User: A phenylalanine in one of the target's loops sits against several hydrophobic side chains of this minibinder. The target is ribosome-binding factor A from Carboxydothermus hydrogenoformans.

Target: MRVLASHKHERTAQAIKEAVAAIISREVKDPRLGFVSVTKVDLARDLSQAKIYISVYGSEEDKKNSFIALNSAKGFIKGELASRVRLRIMPELYFVEDPSIEYGARIMEILEGLKKEAGENESES

Starting binder: SEGEAIRAQYSDFELDLIVYLAFKKAKEAAVAGDERRFLEIVEEYRPYFEEDLLKMMIKHIRKIARRANQ

In silico complex, binder last:
Amino acid sequence: MRVLASHKHERTAQAIKEAVAAIISREVKDPRLGFVSVTKVDLARDLSQAKIYISVYGSEEDKKNSFIALNSAKGFIKGELASRVRLRIMPELYFVEDPSIEYGARIMEILEGLKKEAGENESES
Amino acid sequence: SEGEAIRAQYSDFELDLIVYLAFKKAKEAAVAGDERRFLEIVEEYRPYFEEDLLKMMIKHIRKIARRANQ
């Protein structure tokens, strides 16, 4: 059994995610913008707001500068979004840091490092 | 495309994690001046990237490497 209302809401959030990601990568030319990805979009049920979760790859300075660039470009991003996704109401956009990818990658690095040290120690013995 | 088919096999979180790991590896190679390894990593991870995202990563890594070498 499908949950049609939930499915449509999720598809809209996914369309916003994909569109915003493309706009950021192709159209935002601000030199303060680093390497970022859009990881999640939390879209309000009434479409009043969309939280755009951003992972920034790089230093803390890159992170700070990237959010400055994104917030400066918000009006442009909203304009481009309107032409790419059919929305009855244009939500207010909020760019929010997503630490989950960095955390997951750090865990994987730790686990890989432990495996590598164990393997190297075995061969040196 | 074959890239699209490969990416369809992973959740969004898994793809984002793969992208993060690709970035770390490629950045390390570029900062070290190891162009051959940098390009090998880019080609290894290319199927996991939307093309525009890959271009964005390469551009940013090149910028980082230039700053590191002054």

How is the site arranged?

Expert: That phenylalanine is the target's F35, approached by binder helices 2 and 4. Helix 2 also meets the target's Y57 and its helix around I101. All structures here are modelled, and every outcome is a prediction from them, not a measurement. Each candidate is compared with the incumbent, the best design so far.

User: What does D16H + D52H do? Binder D16, in helix 2, touches the target's I101, and D52, in helix 4, forms a salt bridge with its R26.

Expert: Predicted binding is improved, making this the incumbent. H16 keeps I101, reaches the target's T39 and hydrogen-bonds to its S37, while H52 hydrogen-bonds to R26. The added strand contacts may help, but neither mutation can be credited alone.

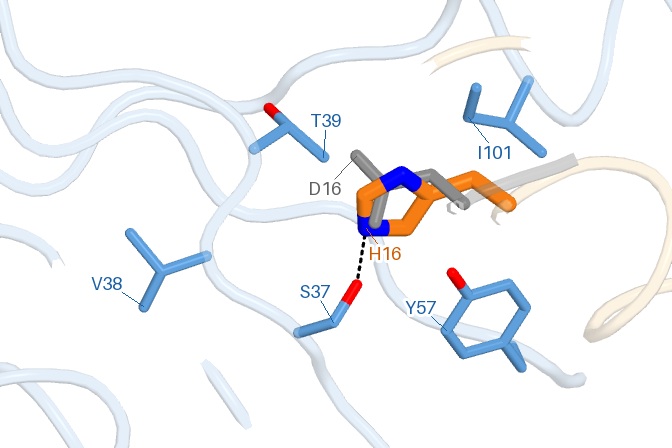
D16H near S37, T39 and I101, with the old side chain gray, the new one orange and target residues blue. In every panel, a dashed line is a polar contact in that particular model; the text goes by what most predictions agree on, which may be fewer bonds.

User: And L17V? This helix 2 leucine lies against the target's I101, G104 and A105.

Expert: It ranks lower. Valine touches the target's M108 but loses I101. Leucine's shape probably suits this surface better, despite new contacts from neighbouring binder residues.

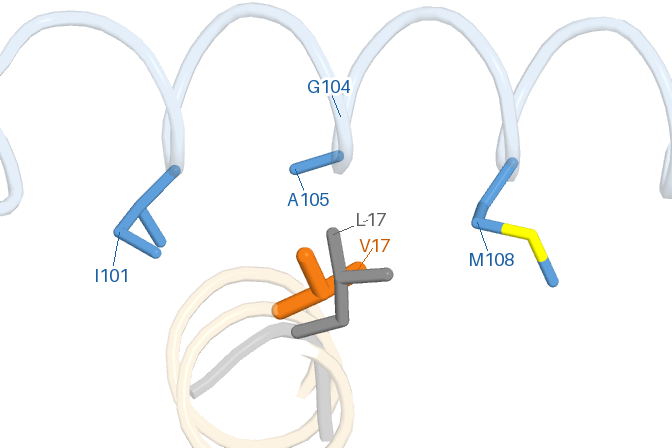
L17V beside the target's I101, G104, A105 and M108.

User: A turn earlier, F13 covers the target's S100 and I101. What about F13A?

Expert: Predicted affinity falls. Alanine only grazes I101, so the ring likely supplies useful hydrophobic cover.

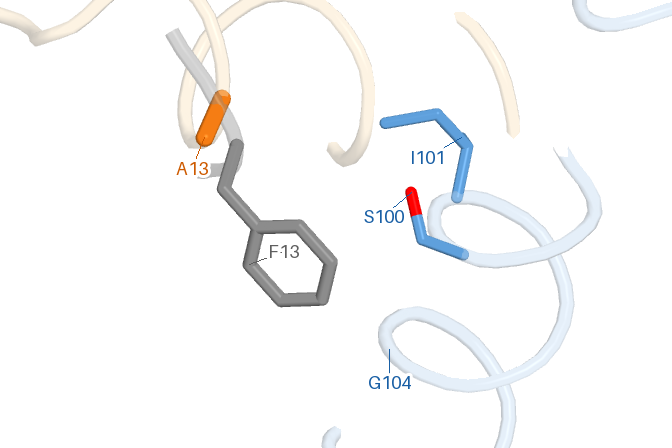
F13A near the target's S100 and I101.

User: Consider Y20V + H60V. Y20 contacts the target's Y57 and A105. H60, in helix 4, meets its G34 and F35 and hydrogen-bonds to D62.

Expert: The modelled interface deteriorates sharply. The valines keep those nonpolar contacts, but the D62 bond goes, and binder F13, L17 and F23 lose contacts too. Smaller side chains may fill the space poorly at either position.

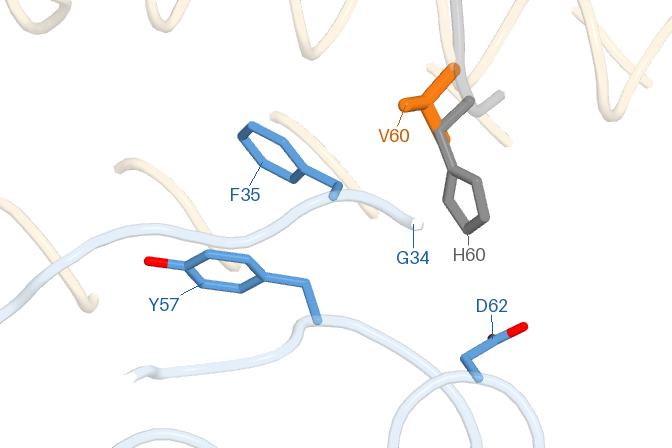
H60V by the target's G34, F35 and D62.

User: How about H52W + M56F? H52 hydrogen-bonds to the target's R26, and M56 nestles among its S25, L33, F35 and V36.

Expert: This is a poorer predicted binder. W52 touches R26 without the bond, and F56 loses L33 and V36. A rigid ring may fit that recess less well than flexible methionine, though either mutation could be responsible.

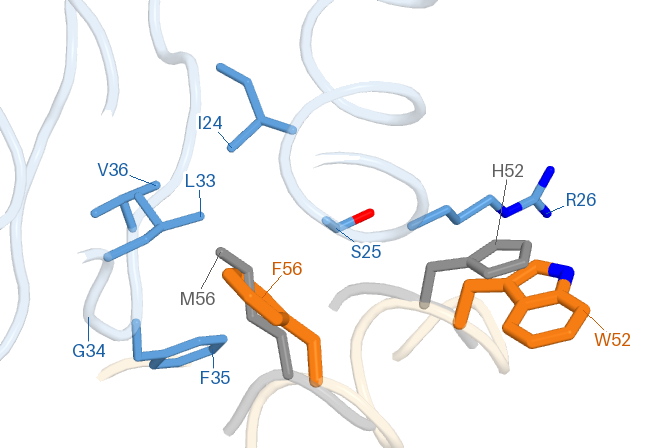
M56F and H52W near the target's S25, R26, L33, F35 and V36.

User: What happens with L17I + Y20E? L17 rests on the target's I101, G104 and A105, and Y20 on its Y57 and A105.

Expert: Predicted binding is reduced. The binder shifts: I17 meets the target's I107, E20 hydrogen-bonds to its Y103, and binder K24 loses its salt bridge to target E109. The original pair may help hold helix 2 in register.

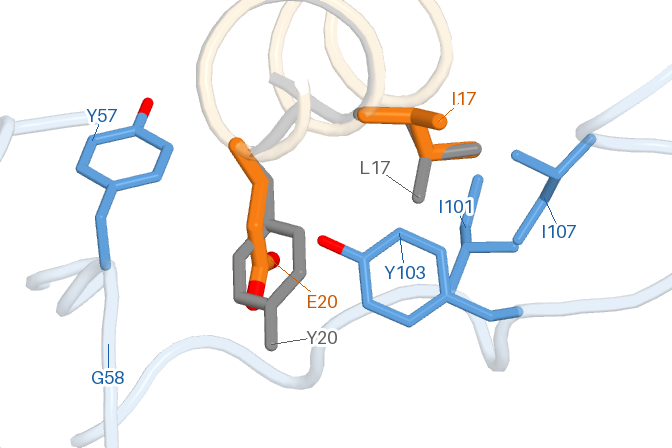
L17I and Y20E near the target's Y57, Y103 and I107, with the old binder laid onto the new pose.

User: And L53M + M57L? Both helix 4 residues touch the target's F35, and L53 also reaches its S37.

Expert: The candidate ranks lower. Both still meet F35, but the S37 contact goes, and binder L17, F23 and M56 lose contacts too. The swap may disturb the surrounding fit.

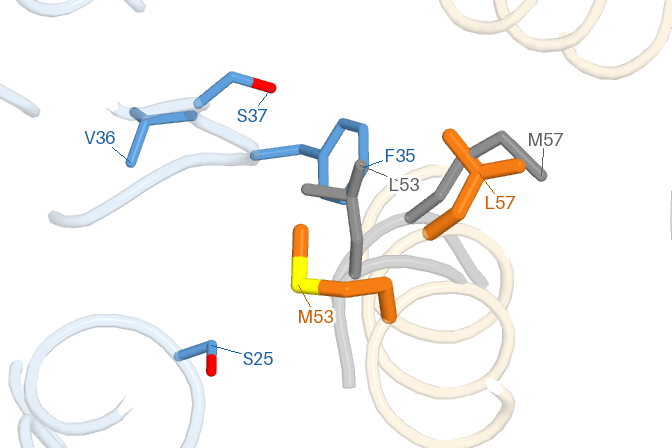
L53M and M57L around the target's F35 and S37.

User: Take F23Y + M56K. F23, in helix 2, touches the target's F35, Y57 and G58, while M56 contacts its S25, L33, F35 and V36.

Expert: Predicted affinity falls steeply. Y23 adds a hydrogen bond to the Y57 backbone, but K56 retains only F35. A charge in that largely nonpolar recess is plausibly costly, though the tyrosine may contribute.

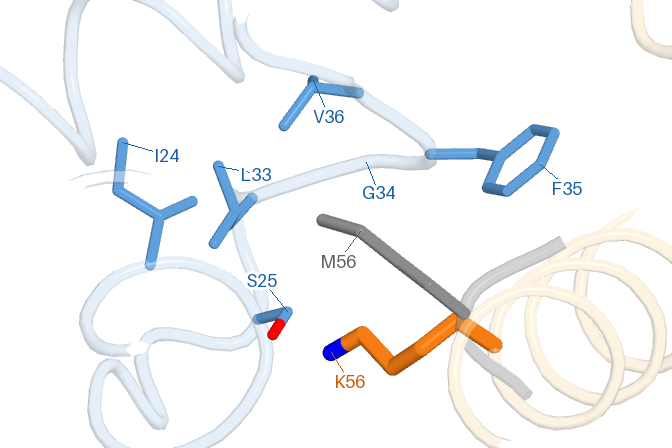
M56K among the target's S25, L33, F35 and V36.

User: What about L53E, at the leucine touching the target's F35 and S37?

Expert: Predicted binding is essentially unchanged, so the incumbent stays. Glutamate only brushes F35, and binder H16 loses its S37 bond. Binder F49 now reaches F35, perhaps compensating.

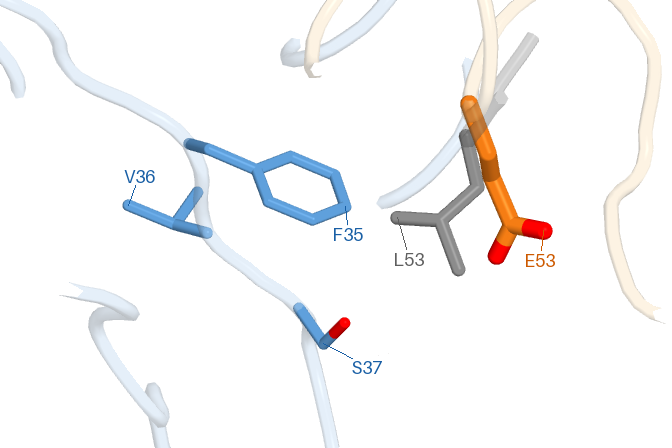
L53E beside the target's F35 and S37.

User: And H16N? H16 hydrogen-bonds to the target's S37 and touches its T39 and I101.

Expert: It ranks about level and is not kept. Asparagine retains only I101, suggesting that the strand contacts matter little.

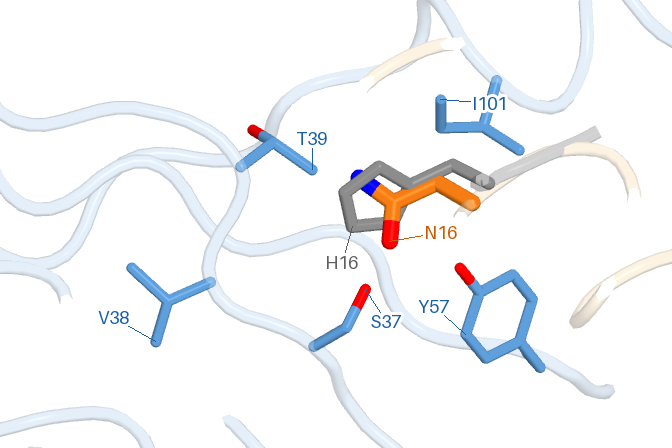
H16N near the target's S37, T39 and I101.

User: What does H60F do? The histidine lies on the target's G34 and F35 and bonds to its D62.

Expert: Predicted affinity rises markedly, and this becomes the incumbent. F60 touches all three plus the target's G58. Binder R67 gains a salt bridge with D62, and H16 a bond to the target's V38 backbone. Glycines leave room for a close approach, which probably favors a broad nonpolar ring.

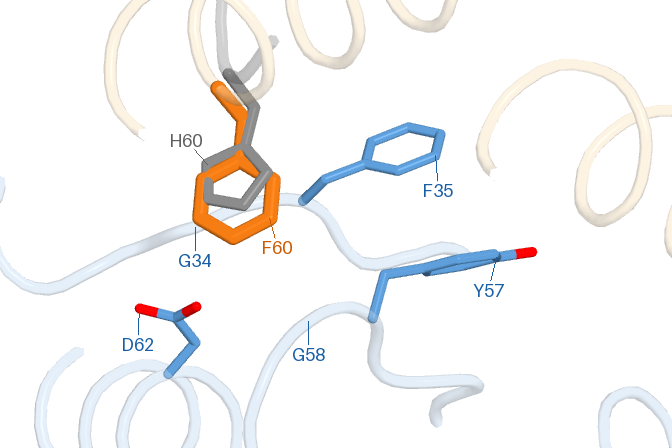
H60F against the target's G34, F35, G58 and D62.

User: How does F23S + M57A fare? Both residues contact the target's F35, and F23 now has its Y57 as the other partner.

Expert: The modelled interface deteriorates. A57 still touches F35, but S23 hardly reaches either partner. Binder F60, K63 and R67 also lose contacts, so the lost bulk may have supported helix 4.

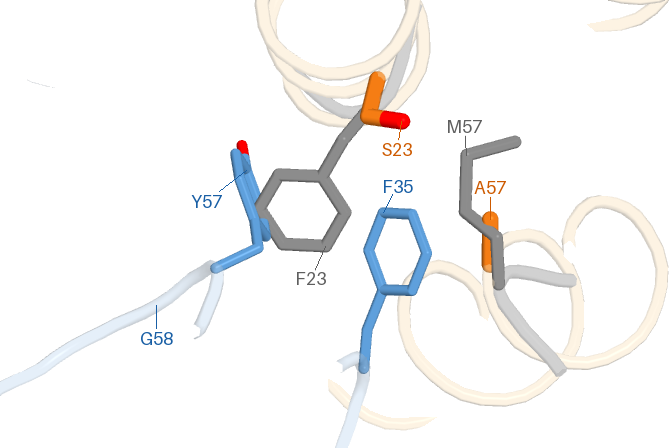
F23S and M57A near the target's F35 and Y57.

User: And L53E + F60Q? L53 meets the target's F35 and S37, and F60 spans its G34, F35, G58 and D62.

Expert: Predicted binding is reduced. E53 keeps only F35, while Q60 hydrogen-bonds to D62 but loses G58. Since L53E alone was neutral earlier, the missing ring is the likelier cause.

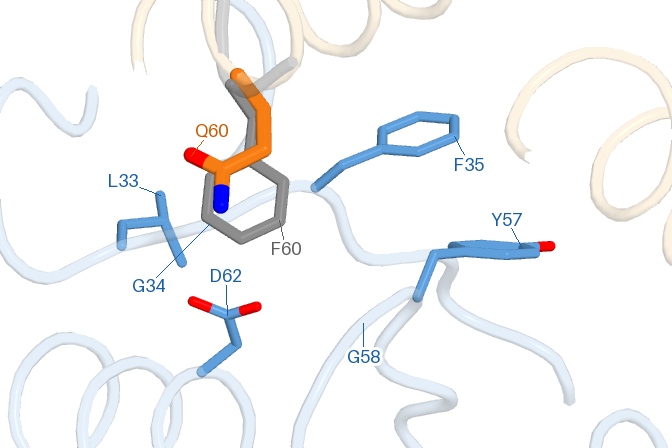
F60Q by the target's G34, F35, G58 and D62.

User: What about F23Y alone, where F23 touches the target's F35 and Y57?

Expert: It is a poorer predicted binder. Y23 reaches the target's G58, but binder F60 loses that contact and R67 its salt bridge. The hydroxyl may crowd F60.

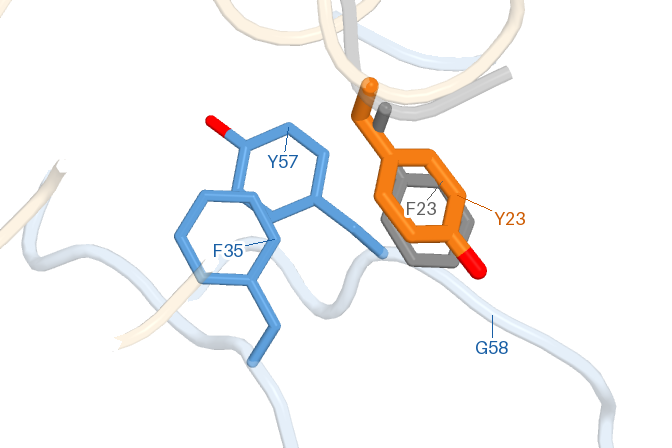
F23Y beside the target's F35, Y57 and G58.

User: Consider E50D + F60N. E50, in a binder loop, forms a salt bridge with the target's R26, and F60 covers its G34, F35, G58 and D62.

Expert: This ranks far lower. D50 has no lasting target contact, N60 keeps only G34 and F35, and binder R67 loses its bridge. Both replacements are probably too short.

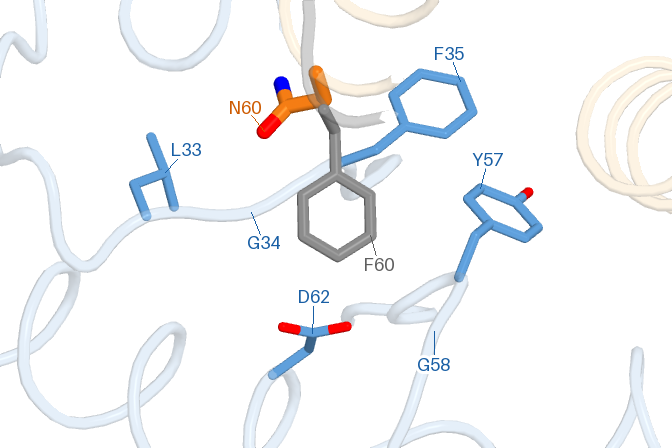
F60N near the target's G34, F35, G58 and D62.

User: And F13Y + L39E? F13 touches the target's S100 and I101, while L39, in helix 3, has no persistent target contact.

Expert: The modelled interface improves, giving a new incumbent. Y13 touches only I101, and E39 stays clear of the target. The contacts don't explain the gain, and neither mutation is isolated.

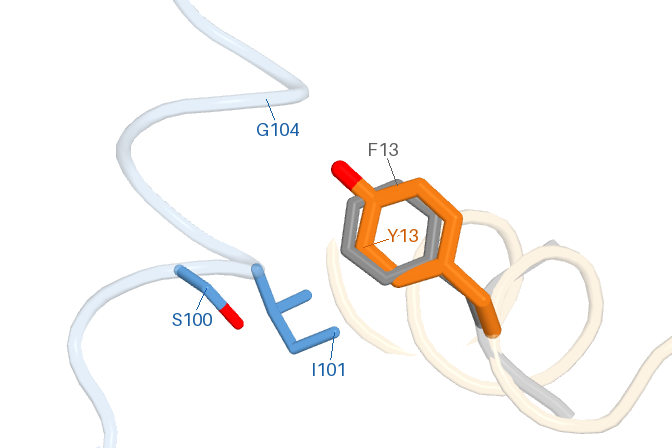
F13Y near the target's S100 and I101.

User: What about Y13E + L17F? Both residues contact the target's I101, and L17 also meets its G104 and A105.

Expert: Predicted binding is greatly reduced. E13 scarcely reaches I101, and F17 trades it for the target's M108. Uncovering I101 from both sides is a likely reason.

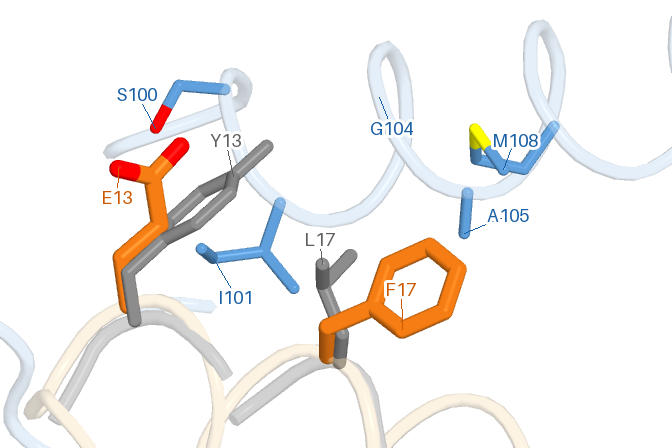
L17F and Y13E along the target's I101, G104, A105 and M108.

User: Which design ranks highest, and what does this target want?

Expert: The best carries F13Y + D16H + L39E + D52H + H60F. It is a far better predicted binder than the start, with a confidently modelled interface.

Final binder: SEGEAIRAQYSDYELHLIVYLAFKKAKEAAVAGDERRFEEIVEEYRPYFEEHLLKMMIKFIRKIARRANQ

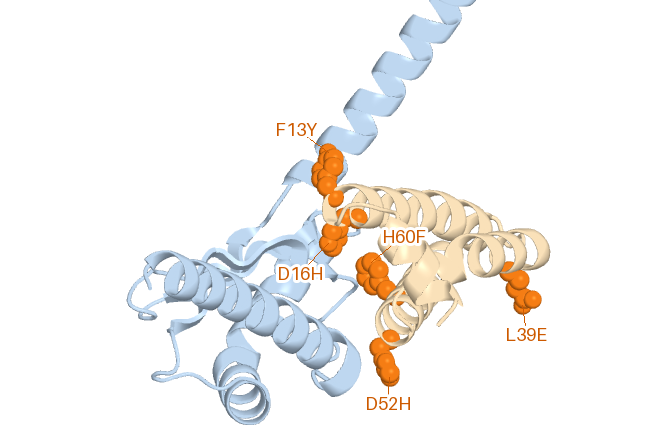
The final complex, with the target pale blue, the binder pale orange and changed side chains as orange spheres.

The predictions favor nonpolar cover of two target patches. Around F35 and Y57, they prefer phenylalanine at binder position 60, most clearly, and at 23. M56, M57 and Y20 appear worth keeping, though the evidence comes from paired mutations. Along the target's I101 helix, they favor an aromatic ring at binder position 13 and leucine at 17.

Polar contacts accompany these patches: binder D12 with target K17, K24 with E109, E50 and H52 with R26, and R67 with D62. Binder position 16 accepts histidine or asparagine, and 53 tolerates glutamate.

The predictions argue against alanine at binder position 13, valine at 17 and tyrosine at 23. With less certainty, they disfavor lysine or a ring at 56, and small or polar replacements for F60, even one that adds a hydrogen bond.